The target was signal peptidase I from Oscillatoriophycideae, a membrane enzyme that cuts signal peptides from exported proteins. Its binding site consisted mainly of β-strands and neighbouring loops, and the binder was a 65-residue miniprotein. All structures and effects on binding were computed from predicted complexes, not measured.

Target sequence: MPSESMVPTLQVDDRIFVKRDPTYRPRMGDLIVFQAPVEAIARLDAHPNTLFVKRIVGGPNQTVEVKYGRVLINDKPLAESYASLANYEWGPEKIPNGSYFVLGDNRNYSADSHVWGFLPMEDILGKAYKIYWPANRVRSLLK

Starting binder: PVYLFLNGIVYQLIPLRDGDVEIDESELLFAMLVLLLFNDDDDSESPSISDIKVFFDSKKYKVIF

Predicted structure:
Amino acid sequence: MPSESMVPTLQVDDRIFVKRDPTYRPRMGDLIVFQAPVEAIARLDAHPNTLFVKRIVGGPNQTVEVKYGRVLINDKPLAESYASLANYEWGPEKIPNGSYFVLGDNRNYSADSHVWGFLPMEDILGKAYKIYWPANRVRSLLK
Amino acid sequence: PVYLFLNGIVYQLIPLRDGDVEIDESELLFAMLVLLLFNDDDDSESPSISDIKVFFDSKKYKVIF
Repeated sequence: MPSESMVPTLQVDDRIFVKRDPTYRPRMGDLIVFQAPVEAIARLDAHPNTLFVKRIVGGPNQTVEVKYGRVLINDKPLAESYASLANYEWGPEKIPNGSYFVLGDNRNYSADSHVWGFLPMEDILGKAYKIYWPANRVRSLLK
Repeated sequence: PVYLFLNGIVYQLIPLRDGDVEIDESELLFAMLVLLLFNDDDDSESPSISDIKVFFDSKKYKVIF
């Protein structure tokens, strides 16, 4: 069944472009598409070719924590106008070099890093770029 | 999946739903037009439909988010 993990940013049955730029360097706040990392496959019993869409909320060597419903990066609250409040706590934990912490914008309806851990950079396919369908939802996803 | 190639960059078309979703020719043309809209990441030149190459492969993904 389709997930609501990125509502309201992405809706069920949206169709998007993934920009697969070999020079892409993932940045905080980017919306990304990635192949399910090994731990996600194991934890969720997912098909190996499963793709996820989540938002980067922590990058390499940063300390990430979820507390009081919000993400803290290096002990400072992350400004997150796009996300609902989380009903869970996580960390604090330092993100390994070459890895990311990703969450769905719909925090309590998302199987993301708070469930399966860090996302290795090599599993990232690219940046979610535009919604191209349905017609009334066409827009850029950059910012 | 279906891919569009424009100005050295590959764009993969991904339906956010479980299972395989076929894209018909009219939807593909619409997607090509949308790619040209909101040309935020390209150079100052204005690309056109004729600058887009379309290609496919048989790899299948299951999208869960």

## Round 1

The binder with p.Val10Thr + p.Gln12Met was predicted to bind more avidly than the starting design, and became the baseline. Both positions, on the binder's second strand, kept their backbone hydrogen bonds to the target. Thr10 added packing against target Arg20, while Met12 gave up glutamine's hydrogen bond to it. Binder Tyr11 also reached target Phe17. Neither mutation could be credited alone.

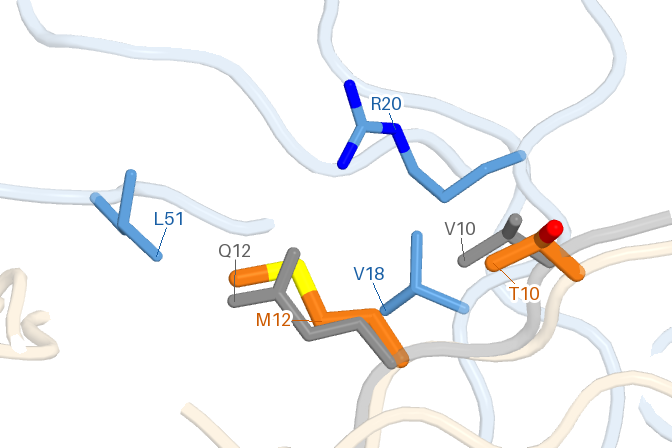
Binder p.Val10Thr + p.Gln12Met beside target Val18, Arg20 and Leu51, with old side chains gray, new ones orange and target residues blue. Here and below, any dashes link polar atoms that lie close in one sampled model; only those that persist from model to model count as bonds in the text.

## Round 2

A computational pass on p.Glu27Lys + p.Val34Phe + p.Lys62Ile + p.Phe65Ile suggested weaker binding, so the baseline stayed. Lys27 replaced a salt bridge to target Arg15 with a nearby like charge. Helical Phe34 lost valine's contact with target Phe17, and terminal Ile65 lost target Gln11 and Val53. Ile62 gained packing on target His47, apparently too little to compensate.

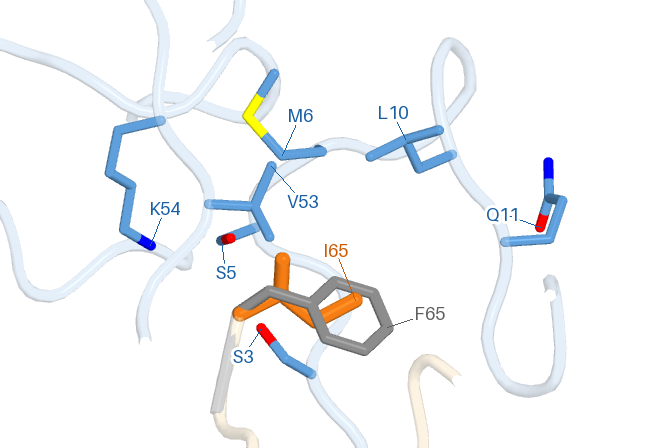
Binder p.Phe65Ile near target Ser3, Ser5, Met6, Gln11 and Val53.

## Round 3

Checked in silico, p.Glu27Tyr + p.Ile64Trp looked like an upgrade and was carried forward. In its loop, Tyr27 gave up polar bonds to target Arg15 and Tyr132, packing instead on Arg15 and Trp133, while binder Asp24 picked up the salt bridge. Trp64, on the fourth strand, added target Leu44 and Ala46 to isoleucine's contacts with Thr50 and Phe52. Either ring may have helped by burying more surface.

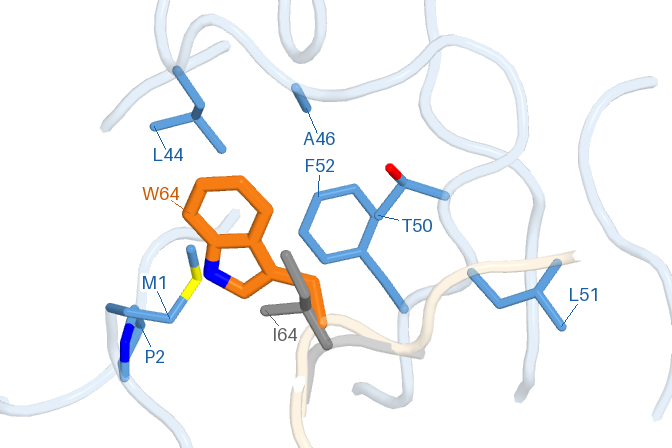
Binder p.Ile64Trp near target Leu44, Ala46, Thr50 and Phe52.

## Round 4

Where p.Leu13Ile + p.Leu35Ile was made, predicted affinity fell sharply, and the pair was dropped. Binder Leu13 on the second strand and Leu35 on the helix had both packed against target Phe17, with Leu13 also touching Tyr132. The variant could not be placed reliably on the target. Isoleucine branches closer to the backbone than leucine, so shape may have mattered, but there were no new contacts to compare.

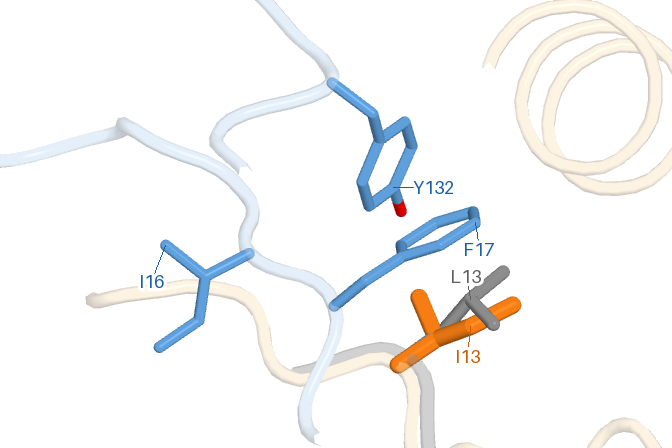
Binder p.Leu13Ile near target Ile16, Phe17 and Tyr132.

## Round 5

The binder with p.Tyr11Asn + p.Leu37Met was expected to bind far less avidly than the baseline and was set aside. Again, no dependable arrangement emerged. Binder Tyr11 had lain against target Phe17, Lys19 and Tyr129, whereas helical Leu37 had made no lasting contact. Exchanging that broad ring for a small polar amide seemed the likelier cause.

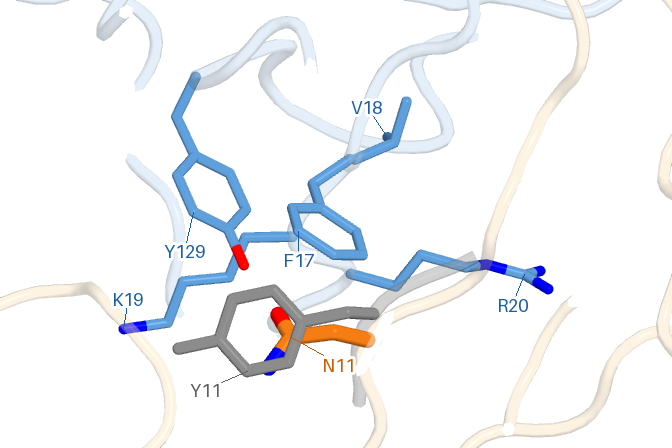
Binder p.Tyr11Asn near target Phe17, Lys19 and Tyr129.

## Round 6

Modelling p.Phe5Lys + p.Pro15Arg + p.Asp24Ser + p.Ser26Lys pointed to improved binding, making this the new baseline. On the second strand, proline had only grazed the target. The binder's new Arg15 formed a salt bridge with target Asp13 and packed against target Arg15 despite their like charges. Ser24 surrendered its salt bridge to target Arg15, but binder Glu22 gained one. Lys5 stayed clear and Lys26 made marginal contact. Position 15 was a plausible contributor, though not isolated.

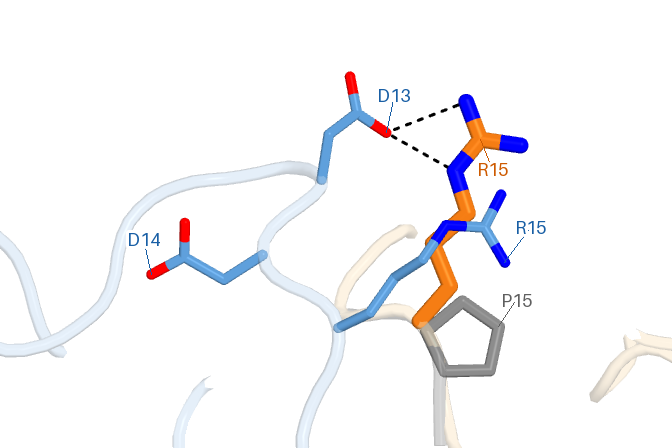
Binder p.Pro15Arg near target Asp13, Asp14 and Arg15.

## Round 7

In silico, p.Tyr11Phe + p.Trp64Tyr looked like a wash and was not adopted. Binder Phe11 kept the packing on target Phe17, Lys19 and Tyr129, suggesting that the hydroxyl was dispensable. Tyr64 lost target Ala46 but still reached Leu44, Thr50 and Phe52.

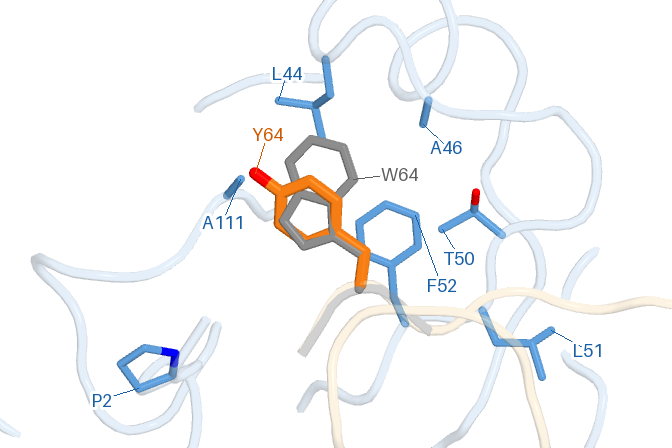
Binder p.Trp64Tyr near target Leu44, Ala46, Thr50 and Phe52.

## Round 8

With p.Tyr11Trp + p.Met12Ile + p.Leu13Ile + p.Trp64Tyr, computed affinity dropped steeply, and the baseline held. Binder Trp11 kept tyrosine's partners, but Ile12 stopped packing on target Val18 and Ile13 lost target Phe17. Tyr64 traded target Leu44 and Ala46 for Met1. Since Tyr64 had been tolerated in round 7, suspicion fell on the second strand.

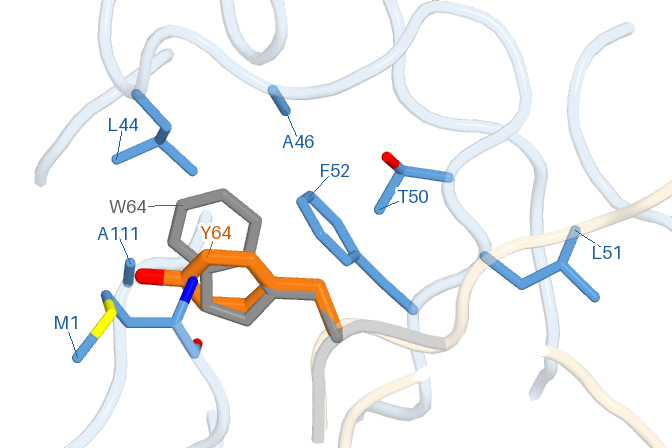
Binder p.Trp64Tyr near target Met1, Leu44, Thr50 and Phe52.

## Round 9

The binder with p.Leu13Ala + p.Phe65His was predicted to bind much less avidly and was discarded. Ala13 still touched target Phe17 and Tyr132, though with less bulk. Terminal Phe65 had nestled against target Ser3, Glu4, Met6 and Leu10 through Val12, whereas the more polar His65 merely brushed Pro2 and Ser3. Binder Glu22 and Glu25 also lost their salt bridges to target Arg15.

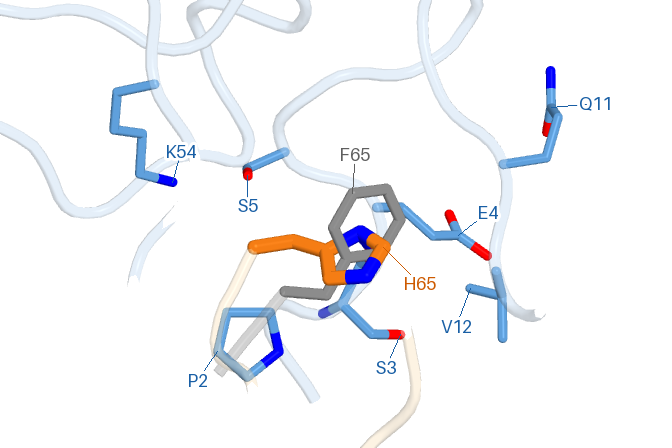
Binder p.Phe65His near target Pro2, Ser3, Glu4, Gln11 and Val12.

## Round 10

A computational look at p.Leu13Met + p.Arg15Gln + p.Ala31Gly + p.Lys60Glu indicated weaker binding, so none was kept. Met13 and Glu60 preserved the existing contacts. Binder Gln15 hydrogen-bonded to target Asp13 and Arg15 but could form no salt bridge, and those from binder Glu22 and Glu25 disappeared too. Gly31 removed the methyl that had rested on target Phe17 and Tyr132, and may have loosened the helix.

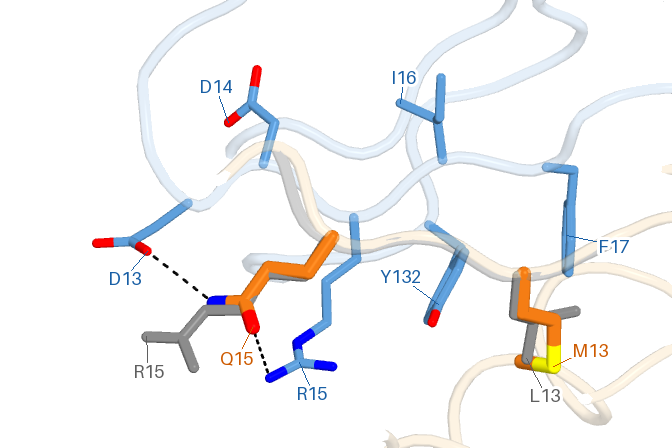
Binder p.Leu13Met + p.Arg15Gln near target Asp13, Arg15, Phe17 and Tyr132.

## Round 11

Checked in silico, p.Met12Phe + p.Trp64Met looked level with the baseline, which was retained. Binder Phe12 added target Leu51 to its packing on Val18. Met64 kept the backbone bond to target Leu51 but packed only on Phe52. Either the changes offset each other, or tryptophan's wider reach mattered little.

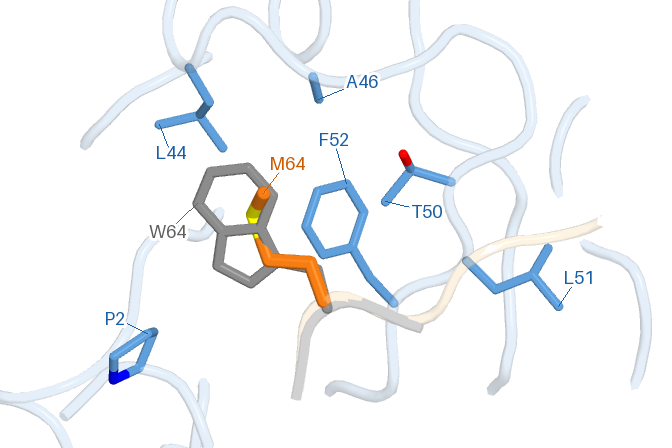
Binder p.Trp64Met near target Leu44, Ala46, Leu51 and Phe52.

## Round 12

Where p.Ile14Val + p.Leu35Glu + p.Lys59Glu + p.Lys62Thr was made, predicted affinity plunged, and the set was dropped. The shorter Val14 stopped packing on target Ile16 and Val18. Glu35 gained polar bonds to target Tyr129 and Lys130, but put a charge against Phe17, where burial was probably costly. Thr62 lost packing on target His47 and a backbone bond to Asn49, while position 59 remained peripheral.

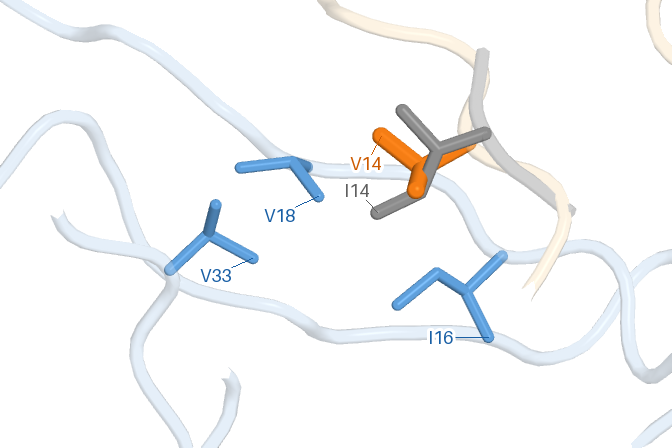
Binder p.Ile14Val near target Ile16, Val18 and Val33.

## Round 13

The binder with p.Arg15Pro + p.Arg17Thr + p.Tyr27Glu + p.Asp43Ser was expected to bind less avidly, leaving the baseline unchanged. Both binder arginines had formed salt bridges with target Asp13, and only a hydrogen bond from Thr17 took their place. Glu27 gained a salt bridge to target Arg15 but lost Trp133, and binder Glu22 lost its own bridge. Position 43 stayed off the interface.

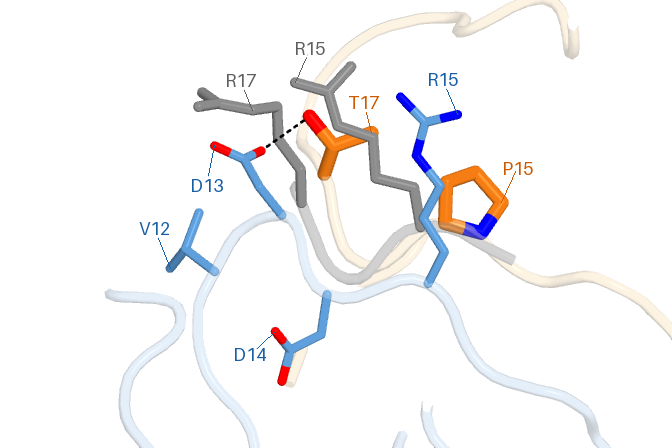
Binder p.Arg15Pro + p.Arg17Thr near target Val12, Asp13, Asp14 and Arg15.

## Round 14

Modelling p.Glu25Lys + p.Tyr27Glu suggested reduced binding, and the pair was not kept. Loop residue Glu25 had formed a salt bridge with target Arg15 and a hydrogen bond with Tyr132. Lysine did neither, perhaps repelled by the arginine. Glu27 supplied a replacement bridge but lacked tyrosine's packing on target Arg15 and Trp133.

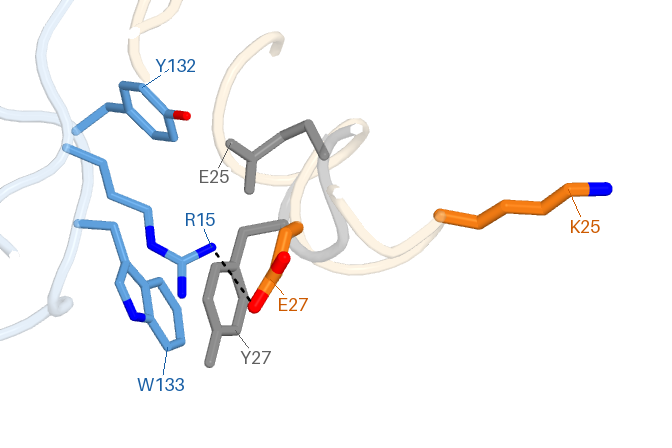
Binder p.Glu25Lys + p.Tyr27Glu near target Arg15, Tyr132 and Trp133.

## Round 15

In silico, p.Ile9Leu + p.Glu25Gly + p.Tyr61Trp + p.Lys62Gln looked like a downgrade, so the baseline stood. Binder Trp61 added contact with target Gln35, Gln62 kept lysine's contacts, and Leu9 lost target Asp21. Gly25 abandoned target Arg15 and Tyr132, which, as in round 14, hinted that the glutamate was useful.

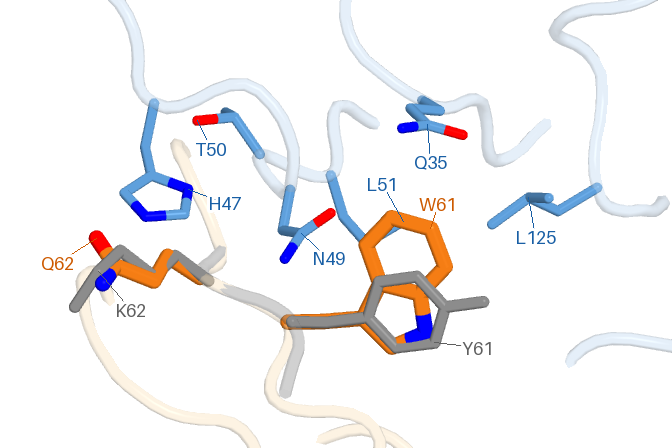
Binder p.Tyr61Trp + p.Lys62Gln near target Gln35, His47, Asn49, Leu51 and Leu125.

## Round 16

With p.Leu13Ile + p.Glu22Met + p.Glu25Lys + p.Phe30Asp, computed affinity fell heavily, and the variant was discarded. Met22 and Lys25 forfeited their salt bridges to target Arg15. Helical Phe30 had covered target Tyr132, Trp133, Ala135 and Val138, a nonpolar patch ill suited to aspartate, which reached only Trp133. Ile13 kept both of leucine's partners here, so lost contacts could not fully explain its recurring poor showing.

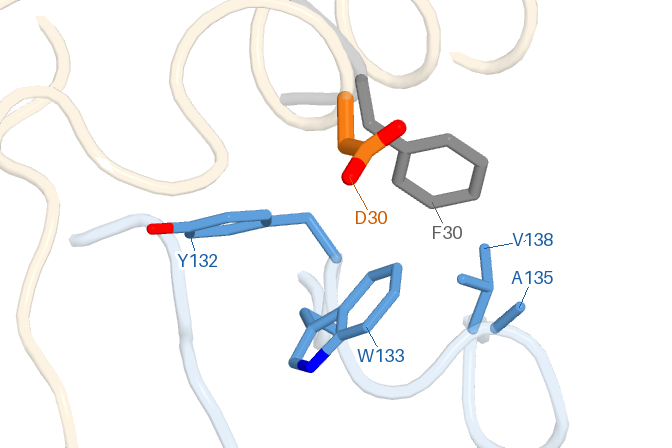
Binder p.Phe30Asp near target Tyr132, Trp133, Ala135 and Val138.

## What the predictions favored

The best design came from round 6 and also carried the mutations of rounds 1 and 3. Its modelled interface was confident, and its predicted binding far exceeded that of the starting design.

Final binder: PVYLKLNGITYMLIRLRDGDVEISEKYLLFAMLVLLLFNDDDDSESPSISDIKVFFDSKKYKVWF

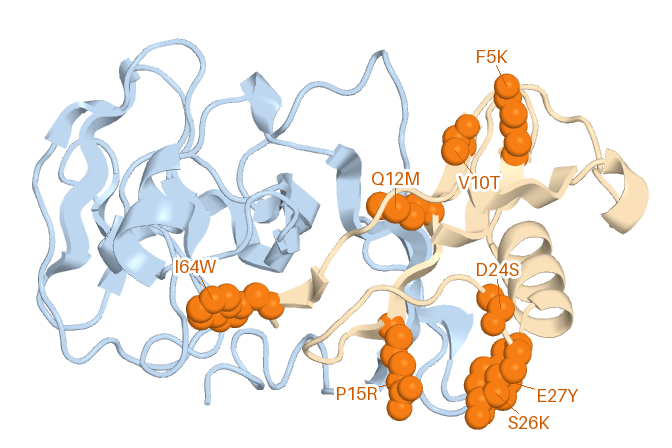
The final complex, with the target pale blue, the binder pale orange and side chains that differ from the start as orange spheres.

The predictions favored backbone pairing of the binder's second strand with target Asp13 through Arg20, and of its fourth strand with target Asn49 and Leu51. Around target Phe17 and Tyr132, they favored an aromatic at binder position 11, Leu13, and nonpolar helix residues Phe30, Ala31, Val34 and Leu35. Binder Ile14 covered target Ile16 and Val18, and Phe65 rested against the target's N-terminal loops. Positions 12 and 64 accepted more than one large hydrophobic residue.

At the charged edge, the models favored binder Arg15 and Arg17 facing target Asp13, Glu22 and Glu25 facing target Arg15, and Tyr27 against target Trp133. They disfavored replacing binder Leu13, shrinking the main packing residues, putting charges on the helix's nonpolar face, and placing lysine at position 25 or 27. Because every round combined mutations, each of these single-position preferences remained an inference.